# Designing a minibinder against the molecular chaperone Tir

The target is the molecular chaperone Tir from Burkholderiales, possibly a single domain of it.

Target sequence: MAQDKLAELLQEFCDTVGLYPPEILRRRQVQVKGLEVTFSRVAGDEDHFYFAYQFGAVAAGRTLKVFRLMLEANVLVYAKDDAVLGMDPDTGGVILSVRGTFGPAATGRWLADTLAHFAEHAIYWKKNILDCVDEMFNGISSGKYQWMRA

Starting binder sequence: MSLEDFENLDEEFKKTFAKYAEILEKRSGRPAVDEIMSMMGIGFPKKEQEELKEFLEKLIKELKS

Predicted starting complex, target first:
Amino acid sequence: MAQDKLAELLQEFCDTVGLYPPEILRRRQVQVKGLEVTFSRVAGDEDHFYFAYQFGAVAAGRTLKVFRLMLEANVLVYAKDDAVLGMDPDTGGVILSVRGTFGPAATGRWLADTLAHFAEHAIYWKKNILDCVDEMFNGISSGKYQWMRA
Amino acid sequence: MSLEDFENLDEEFKKTFAKYAEILEKRSGRPAVDEIMSMMGIGFPKKEQEELKEFLEKLIKELKS
């Protein structure tokens, strides 16, 4: 029988956090801190899986500054974590996509902790970069990268 | 993004970006500008995509000088 490593990991995750597996396993989706997270794999890649948070569109007039902030975050923070901020070409929405590696370290507890960790990043981007009023955005976009180093 | 935004980038970012761009080109066989635009820029309106490409091209050119 073909091994479905993602199904096994999601089952272990559900058992660990007390979620009902059939729906999550069928949809390959889970809610984390109010954000929809979608799991996927690339055909022919037996060692990796991906999960992605989609958390909003860039407001008109912020496009170039947000692109700069995303590029800086990718370069300074997310590349080290096998993660990338990008845009879904189908929806135009900003996404944070993370690559995970199957193996003994990729347990249900590890996934629960990792999903919560990156959910905080997605919430920060949604609240403070995408959805905030112009006064707050201008303050954040002109500031230092302290949030990325804490 | 205006050209003034480029001039405000710090030296840690510029140094790290040069390595990031080199890695992207080595892995993909494509210019770093194209790879970055594919990941991050394609969802923007076409006029703004041209401005983003121009910014990236200038940044990469400056870092190679």
């Amino acid at each position: 029988m073909a091994q479905d490593k993602l199904a096994e990991l999601l089952q272990e995750f559900c058992d660990t956090v007390g979620l009902y597996p059939p729906e999550i396993l069928r949809r390959r989706q889970v809610q984390v801190k109010g954000l929809e997270v979608t799991f996927s794999r690339v055909a022919g890649d037996e060692d990796h899986f991906y999960f992605a948070y989609q958390f909003g569109a860039v407001a008109a007039g912020r496009t170039l500054k947000v692109f700069r902030l995303m590029l800086e975050a990718n370069v300074l923070v997310y590349a080290k974590d096998d993660a990338v901020l990008g845009m879904d070409p189908d929806t135009g929405g900003v996404i944070l996509s993370v690559r995970g590696t199957f193996g003994p370290a990729a347990t249900g507890r590890w996934l629960a902790d990792t999903l919560a960790h990156f959910a905080e990043h997605a919430i920060y981007w949604k609240k403070n970069i995408l959805d905030c009023v112009d006064e707050m955005f201008n303050g954040i976009s002109s500031g230092k990268y302290q949030w990325m180093r804490a | 993004m205006s050209l003034e935004d480029f001039e405000n980038l710090d030296e840690e970012f510029k140094k790290t970006f040069a390595k990031y761009a080199e890695i992207l080109e080595k892995r993909s066989g494509r210019p770093a500008v194209d790879e970055i635009m594919s990941m991050m820029g394609i969802g923007f309106p076409k006029k703004e995509q041209e401005e983003l490409k121009e910014f990236l091209e200038k940044l990469i050119k400056e870092l190679k000088s």

None of these binders has been made or tested; all structures and binding effects are predictions.

## Design 1: E12D

Versus its parent (the best design so far, here the starting binder), the E12D variant is probably an equally good binder. In binder helix 1, the shorter aspartate loses glutamate's salt bridge to target R149, while binder F6 gains contact with target F67. The bridge appears dispensable, but the substitution is not kept.

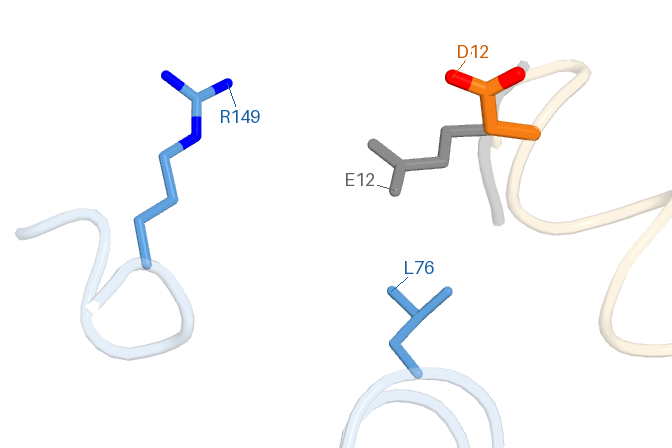
E12D near target L76 and R149, with the old side chain gray, the new one orange and target residues blue. Only one of the repeated predictions is pictured each time, with dashes for its possible hydrogen bonds; a bond that most other predictions lack is treated as absent in the text.

## Design 2: F13R, Y20W, L52A

Predicted binding after F13R, Y20W and L52A is weaker. In the parent, F13 and Y20 of helix 1 cover a target patch including L71, V75, L76 and A79, while L52 of helix 3 meets target L64 and F67. The variant cannot be placed reliably. Added charge, added bulk or lost packing could each disturb these nonpolar contacts, and all three substitutions are dropped.

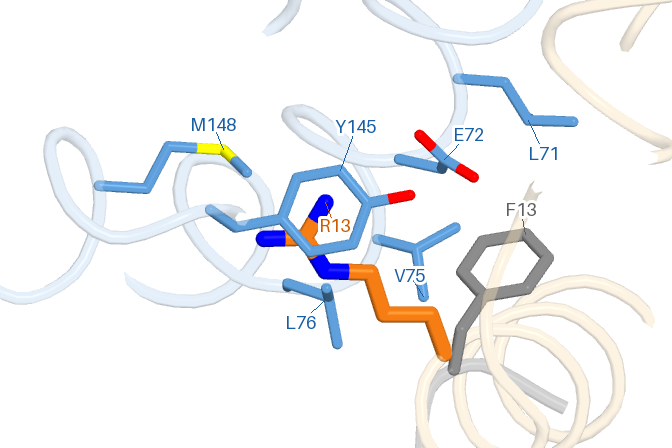
F13R, overlaid on the parent's pose, near target L71, E72, V75 and L76.

## Design 3: S2D

S2D moves predicted binding upward. Serine in the binder's N-terminal loop only grazes target L64, and aspartate finds no lasting partner; the bridge from binder E12 to target R149 also disappears. The contacts do not explain the gain. This design becomes the parent.

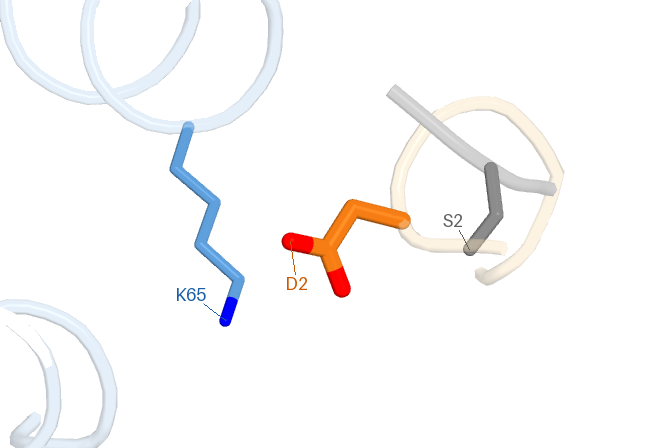
S2D near target K65.

## Design 4: M40Y

The M40Y variant is probably a weaker binder than the parent. M40, in helix 2, nestles against target F67, M70 and L71, whereas tyrosine leaves the binding mode uncertain. A rigid ring with a hydroxyl may fit poorly where a flexible, nonpolar chain sat. Methionine stays.

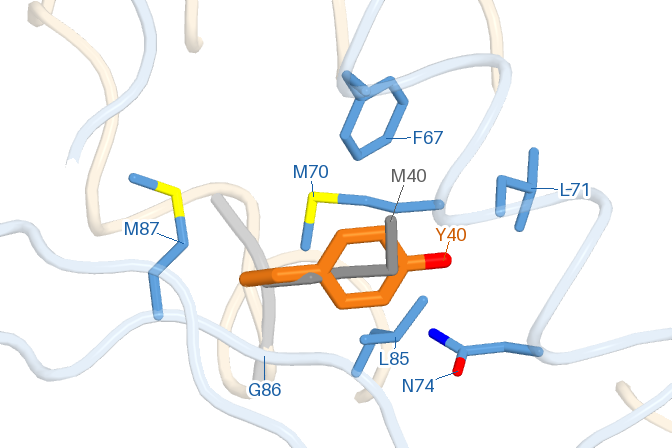
M40Y among target F67, M70, L71 and M87.

## Design 5: F44K

Modelled binding after F44K is much weaker. F44, in the loop between helices 2 and 3, rests against target V58, T63, F67 and M87. Lysine gives no dependable complex, plausibly because it removes the ring and brings charge into a largely hydrophobic site. It is rejected.

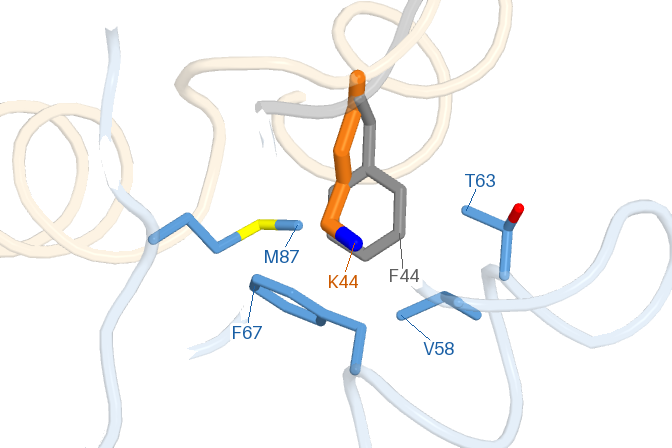
F44K, overlaid on the parent's pose, with target V58, T63, F67 and M87.

## Design 6: F13N

With F13N, expected binding goes down. Phenylalanine spans target L71, E72, V75 and L76, but the small, polar asparagine reaches only L76. Binder L9 also loses contact with target R68. This patch seems to need broad nonpolar coverage, and F13 is retained.

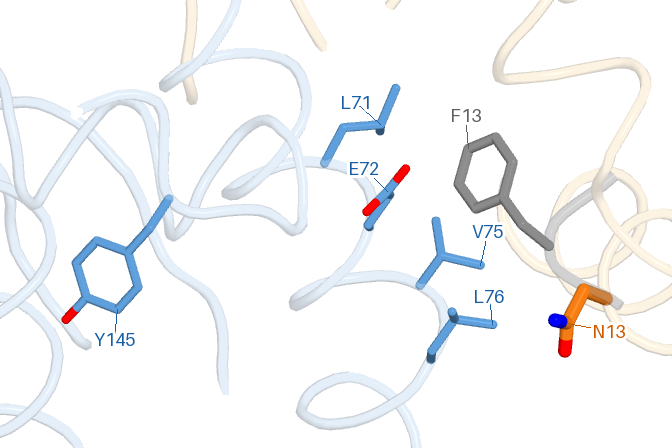
F13N beside target L71, E72, V75 and L76.

## Design 7: F44P

Versus the parent, the F44P variant is probably a far weaker binder. No trustworthy pose replaces the ring's contacts with target V58, T63, F67 and M87. Proline is uncharged, so charge is unlikely to be the whole problem at this position; lost packing fits both lysine and proline. The parent stands.

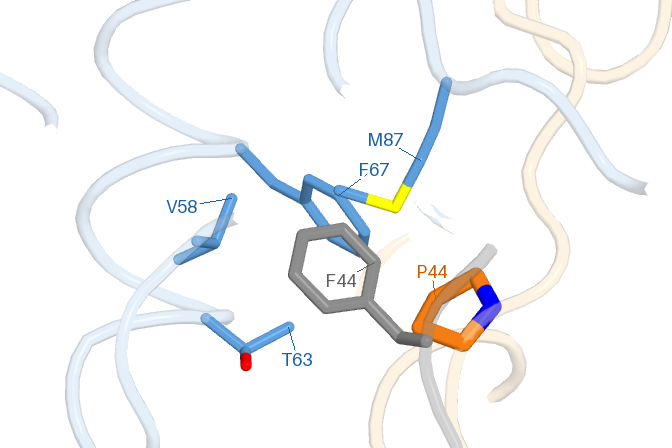
F44P facing target V58, T63, F67 and M87.

## Design 8: D10Y

Computed binding after D10Y is much weaker. In the parent, D10, just before helix 1, forms a salt bridge with target R149. Tyrosine removes that charge and adds bulk, either of which might explain why the variant has no well-defined placement. Aspartate stays.

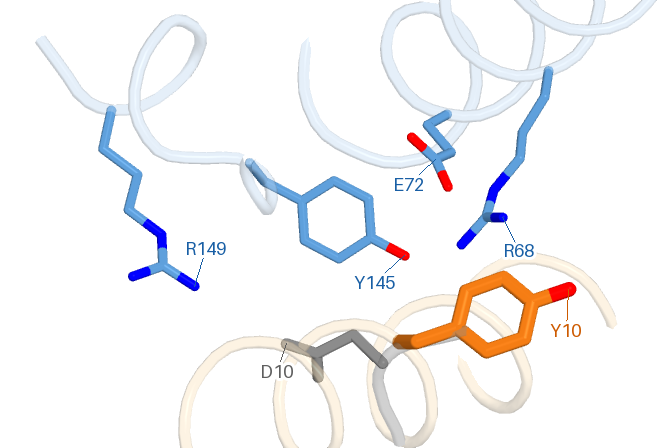
D10Y, overlaid on the parent's pose, near target Y145 and R149.

## Design 9: L52M

L52M raises predicted binding. Both side chains lie against target L64 and F67, and binder M1 loses its contact with L64. The longer, unbranched methionine may fit this hydrophobic surface more closely, although it gains no new partner. L52M is carried forward.

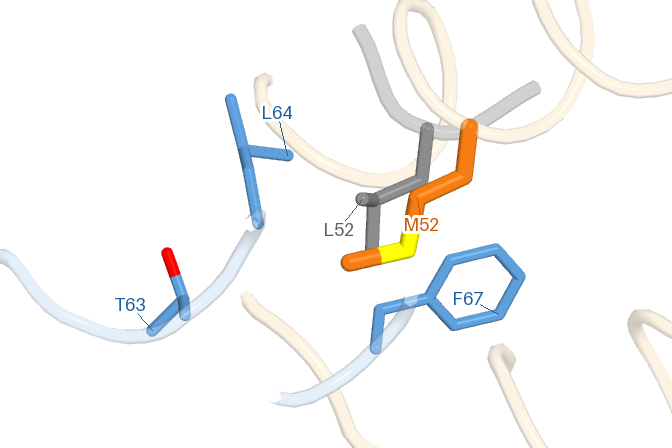
L52M beside target T63, L64 and F67.

## Design 10: L9Y, A18K, L56V

The variant with L9Y, A18K and L56V is probably a stronger binder than the parent. In the N-terminal loop, L9 touches target R68; tyrosine instead hydrogen-bonds to target E72 and lies against K144 and Y145. Position 18, in helix 1, has no steady contact either way. In helix 3, the smaller V56 keeps target F67 but gives up L71.

Elsewhere, binder D10 gains a hydrogen bond to target Y145, binder D5 reaches target K144, and binder I36 takes up the contact with target L71 that F13 loses. Tyrosine's ring and hydroxyl offer an attractive explanation, but their effect is not isolated. All three substitutions enter the parent.

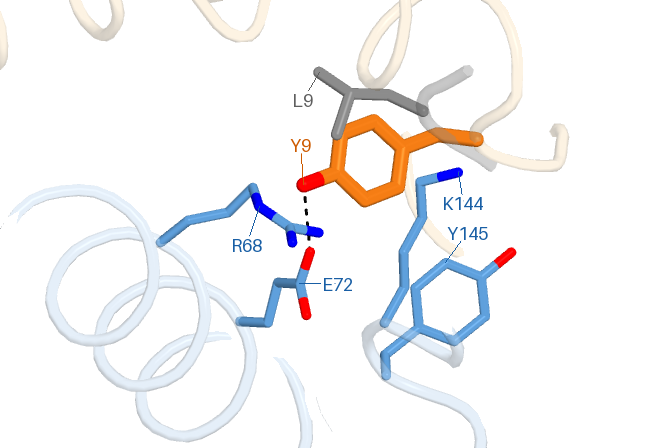
L9Y near target R68, E72, K144 and Y145.

## Design 11: E4K, T16L, F17L

Predicted binding after E4K, T16L and F17L is about the same. Loop position 4 stays free of the target. In helix 1, L16 only brushes target V75 and L76, where threonine sat snugly, and L17 keeps target V75 but loses L71. Binder N8 replaces D5 against target K144. The thinner packing seems tolerated in this combination, but the parent is unchanged.

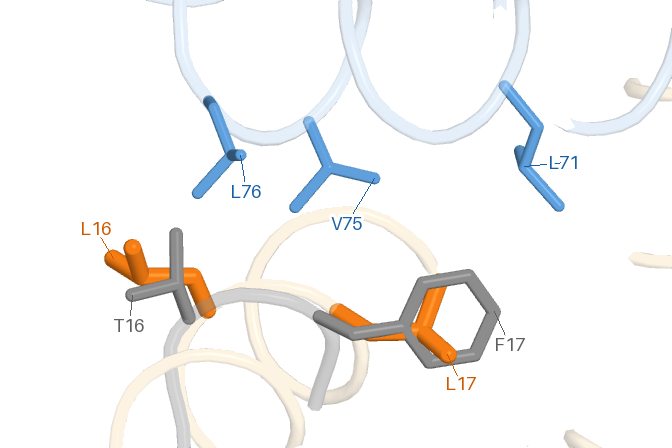
F17L and T16L opposite target L71, V75 and L76.

## Design 12: Y9S, E12L, Y20H

Together, Y9S, E12L and Y20H send expected binding sharply downward, and the pose becomes uncertain. In the parent, Y9 engages target E72, K144 and Y145, Y20 covers target N74, V75 and A79, and E12 has no steady partner. Shrinking both tyrosines is a plausible cause, though the effects cannot be separated. None is kept.

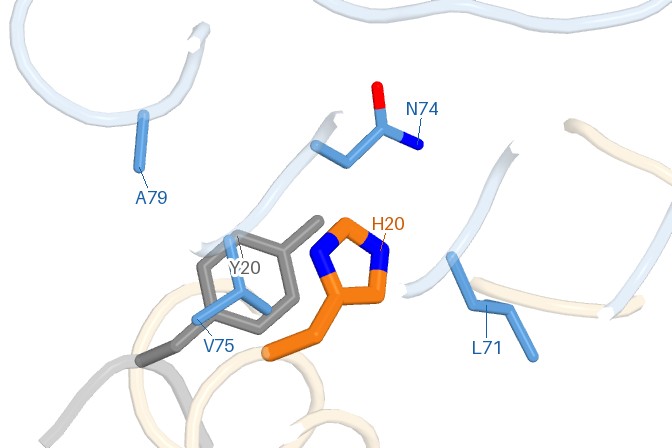
Y20H near target N74, V75 and A79.

## Design 13: D2S, F13L, F44M

Versus the parent, the variant with D2S, F13L and F44M is probably a much weaker binder. D2 only skims target R68, whereas F13 (now also against target Y145) and F44 make broad contacts. No reliable complex emerges, hinting that hydrophobicity alone may not replace the rings, although reversing S2D could contribute. The set is discarded.

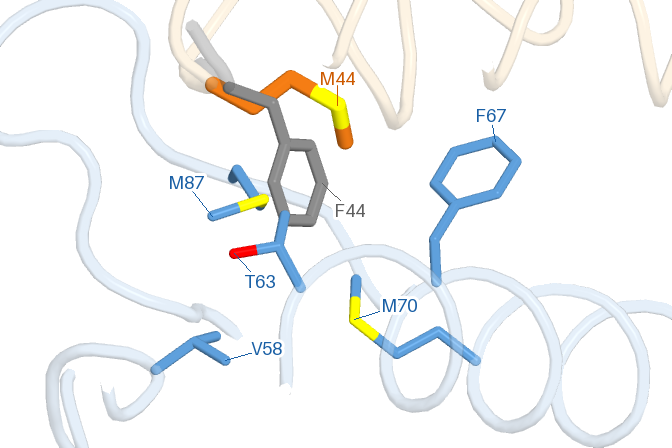
F44M among target V58, T63, F67, M70 and M87.

## Design 14: D10G, M37Y, E51Q

Modelled binding after D10G, M37Y and E51Q is far weaker. Glycine loses D10's hydrogen bonds and packing with target Y145. In helix 2, Y37 lacks methionine's contact with target F67, while Q51 in helix 3 still meets target L64. Binder Y9 also loses its hydrogen bond to target E72 and its contact with Y145, and binder D5 leaves target K144. A loosened N-terminal loop may be responsible. The parent is retained.

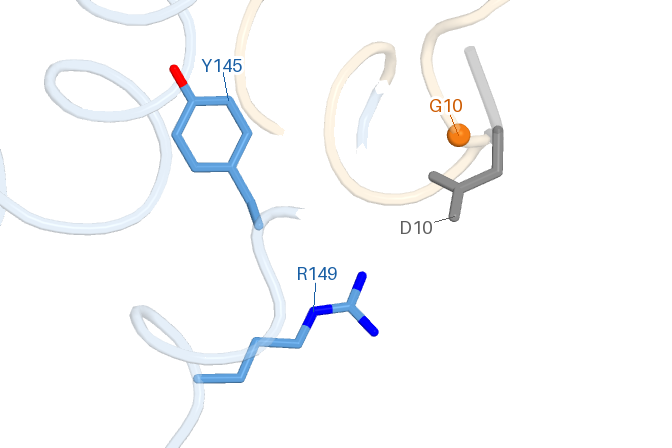
D10G near target Y145 and R149.

## Design 15: M40R, G43A, F44L

M40R, G43A and F44L lower predicted binding steeply, leaving no credible pose. Arginine brings charge to M40's site on target F67, M70 and L71, and leucine shrinks the F44 side chain. Alanine adds a methyl group where loop residue G43 passes close to target M87, D88, P89 and G92. Any of these could be costly, and all are dropped.

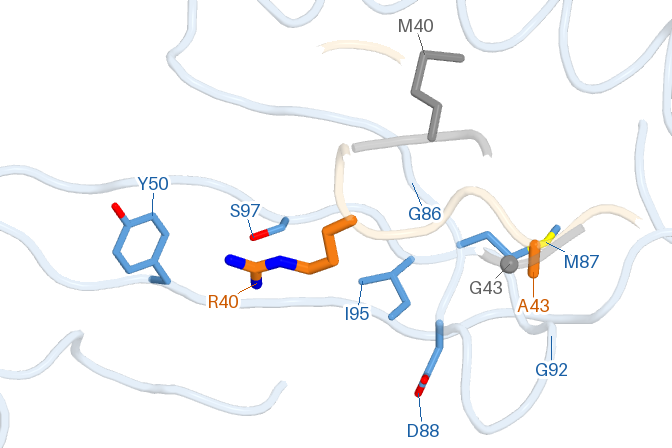
M40R and G43A, overlaid on the parent's pose, near target G86, M87, D88 and G92.

## Design 16: E4K, N8D, I23A

The variant with E4K, N8D and I23A is probably the stronger binder relative to the parent. Where E4 had no partner, K4 forms a salt bridge with target E72 and lies along R68, despite their like charges. D8 gives up asparagine's light touch on target K144, and position 23, in helix 1, makes no steady contact before or after.

Binder D2 gains a backbone hydrogen bond to target R68, and binder F55 meets target F67. Meanwhile, binder D10 loses its hydrogen bonds to target Y145, and binder D5 leaves target K144. The new bridge may help, but E4K formed none in design 11, so its role seems to depend on context. All three are carried forward.

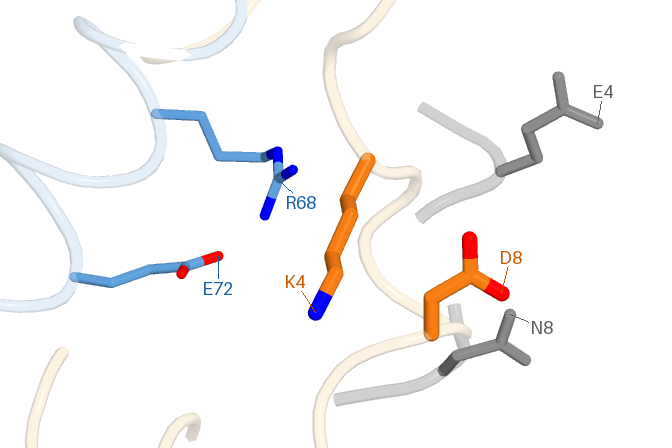
E4K and N8D, with the parent overlaid on the new pose, near target R68 and E72.

## Design 17: T16L, M39F

Computed binding after T16L and M39F is stronger. L16 again makes lighter contact than threonine with target V75 and L76. F39, in helix 2, keeps methionine's contact with target V84 and regains a backbone-to-backbone hydrogen bond with target M87 that the starting binder had. Binder D10 recovers its hydrogen bonds to target Y145. The ring may steady the backbone against the target's strand, though neither substitution is tested alone. Both join the parent.

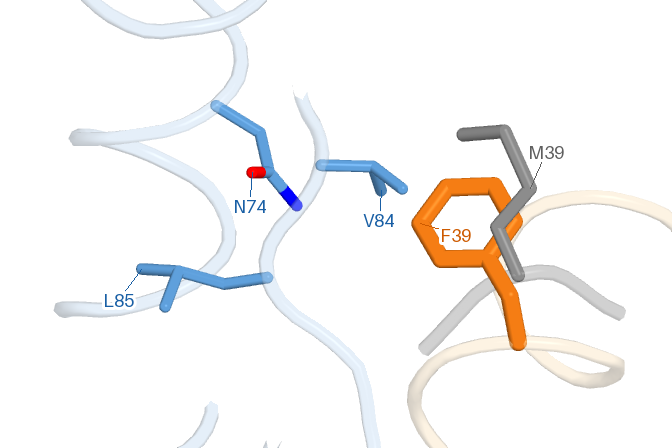
M39F beside target N74, V84 and L85.

## Design 18: L3V, F13Y, F55W

With L3V, F13Y and F55W, expected binding falls markedly, and the variant cannot be positioned with confidence. In the parent, loop residue L3 touches target L64, F13 covers target E72, V75, L76 and Y145, and F55 in helix 3 meets target F67 and R68. Shortening the leucine or enlarging either ring may spoil a close fit. None is adopted.

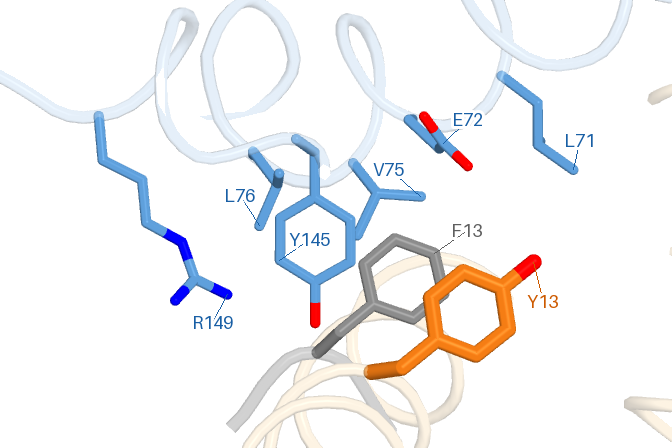
F13Y, overlaid on the parent's pose, near target E72, V75, L76 and Y145.

## Design 19: L16I, F44Y

Versus the parent, the variant with L16I and F44Y is probably a far weaker binder, and its pose is unresolved. L16 barely reaches target V75 and L76, while F44 sits among target V58, T63, F67, M70 and M87. An added hydroxyl in that hydrophobic site is the likelier cause, although β-branched isoleucine could also disturb helix 1. The parent stands.

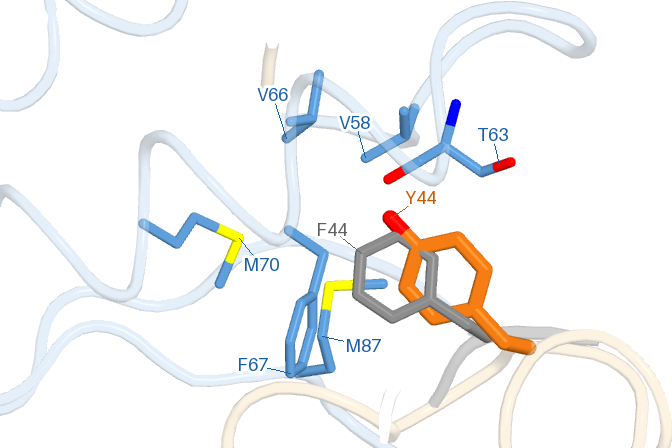
F44Y, overlaid on the parent's pose, among target V58, T63, F67, M70 and M87.

## What the target wants from a binder

Design 17 is the best overall, with a confidently modelled interface and predicted binding far stronger than at the start. It carries S2D, E4K, N8D, L9Y, T16L, A18K, I23A, M39F, L52M and L56V.

Final binder sequence: MDLKDFEDYDEEFKKLFKKYAEALEKRSGRPAVDEIMSFMGIGFPKKEQEEMKEFVEKLIKELKS

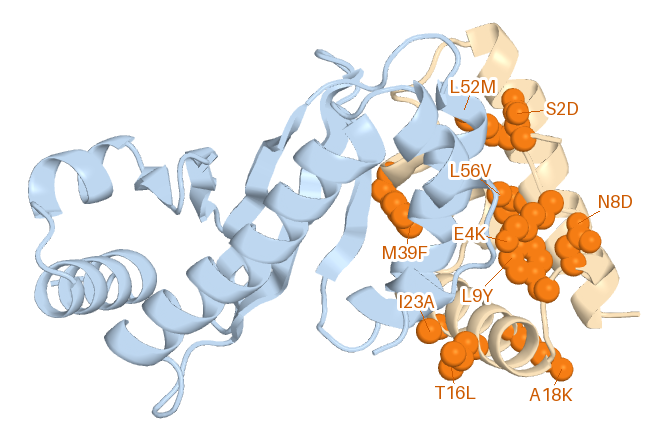
The final complex, with the target pale blue, the binder pale orange and side chains that differ from the start as orange spheres.

The predictions favor close nonpolar coverage of the target's helical surface from T63 to L76. Binder F44 and M40 carry the region around target F67 and M70, supported by a flexible methionine at binder position 52. Binder F13, flanked by F17 and Y20, covers the region around target V75. Phenylalanine is preferred at 13 and 44: every variant replacing either has weaker predicted binding, although the conservative replacements all come with other substitutions.

Around this core, the predictions favor aspartate at binder position 10, facing target Y145 and R149, and at position 2, for less clear reasons. Binder Y9 and K4, both engaging target E72, and F39, against target V84, are favored as parts of combinations. The changes to avoid are charged, polar or small side chains in place of F13 or F44, and tyrosine in place of M40 or D10.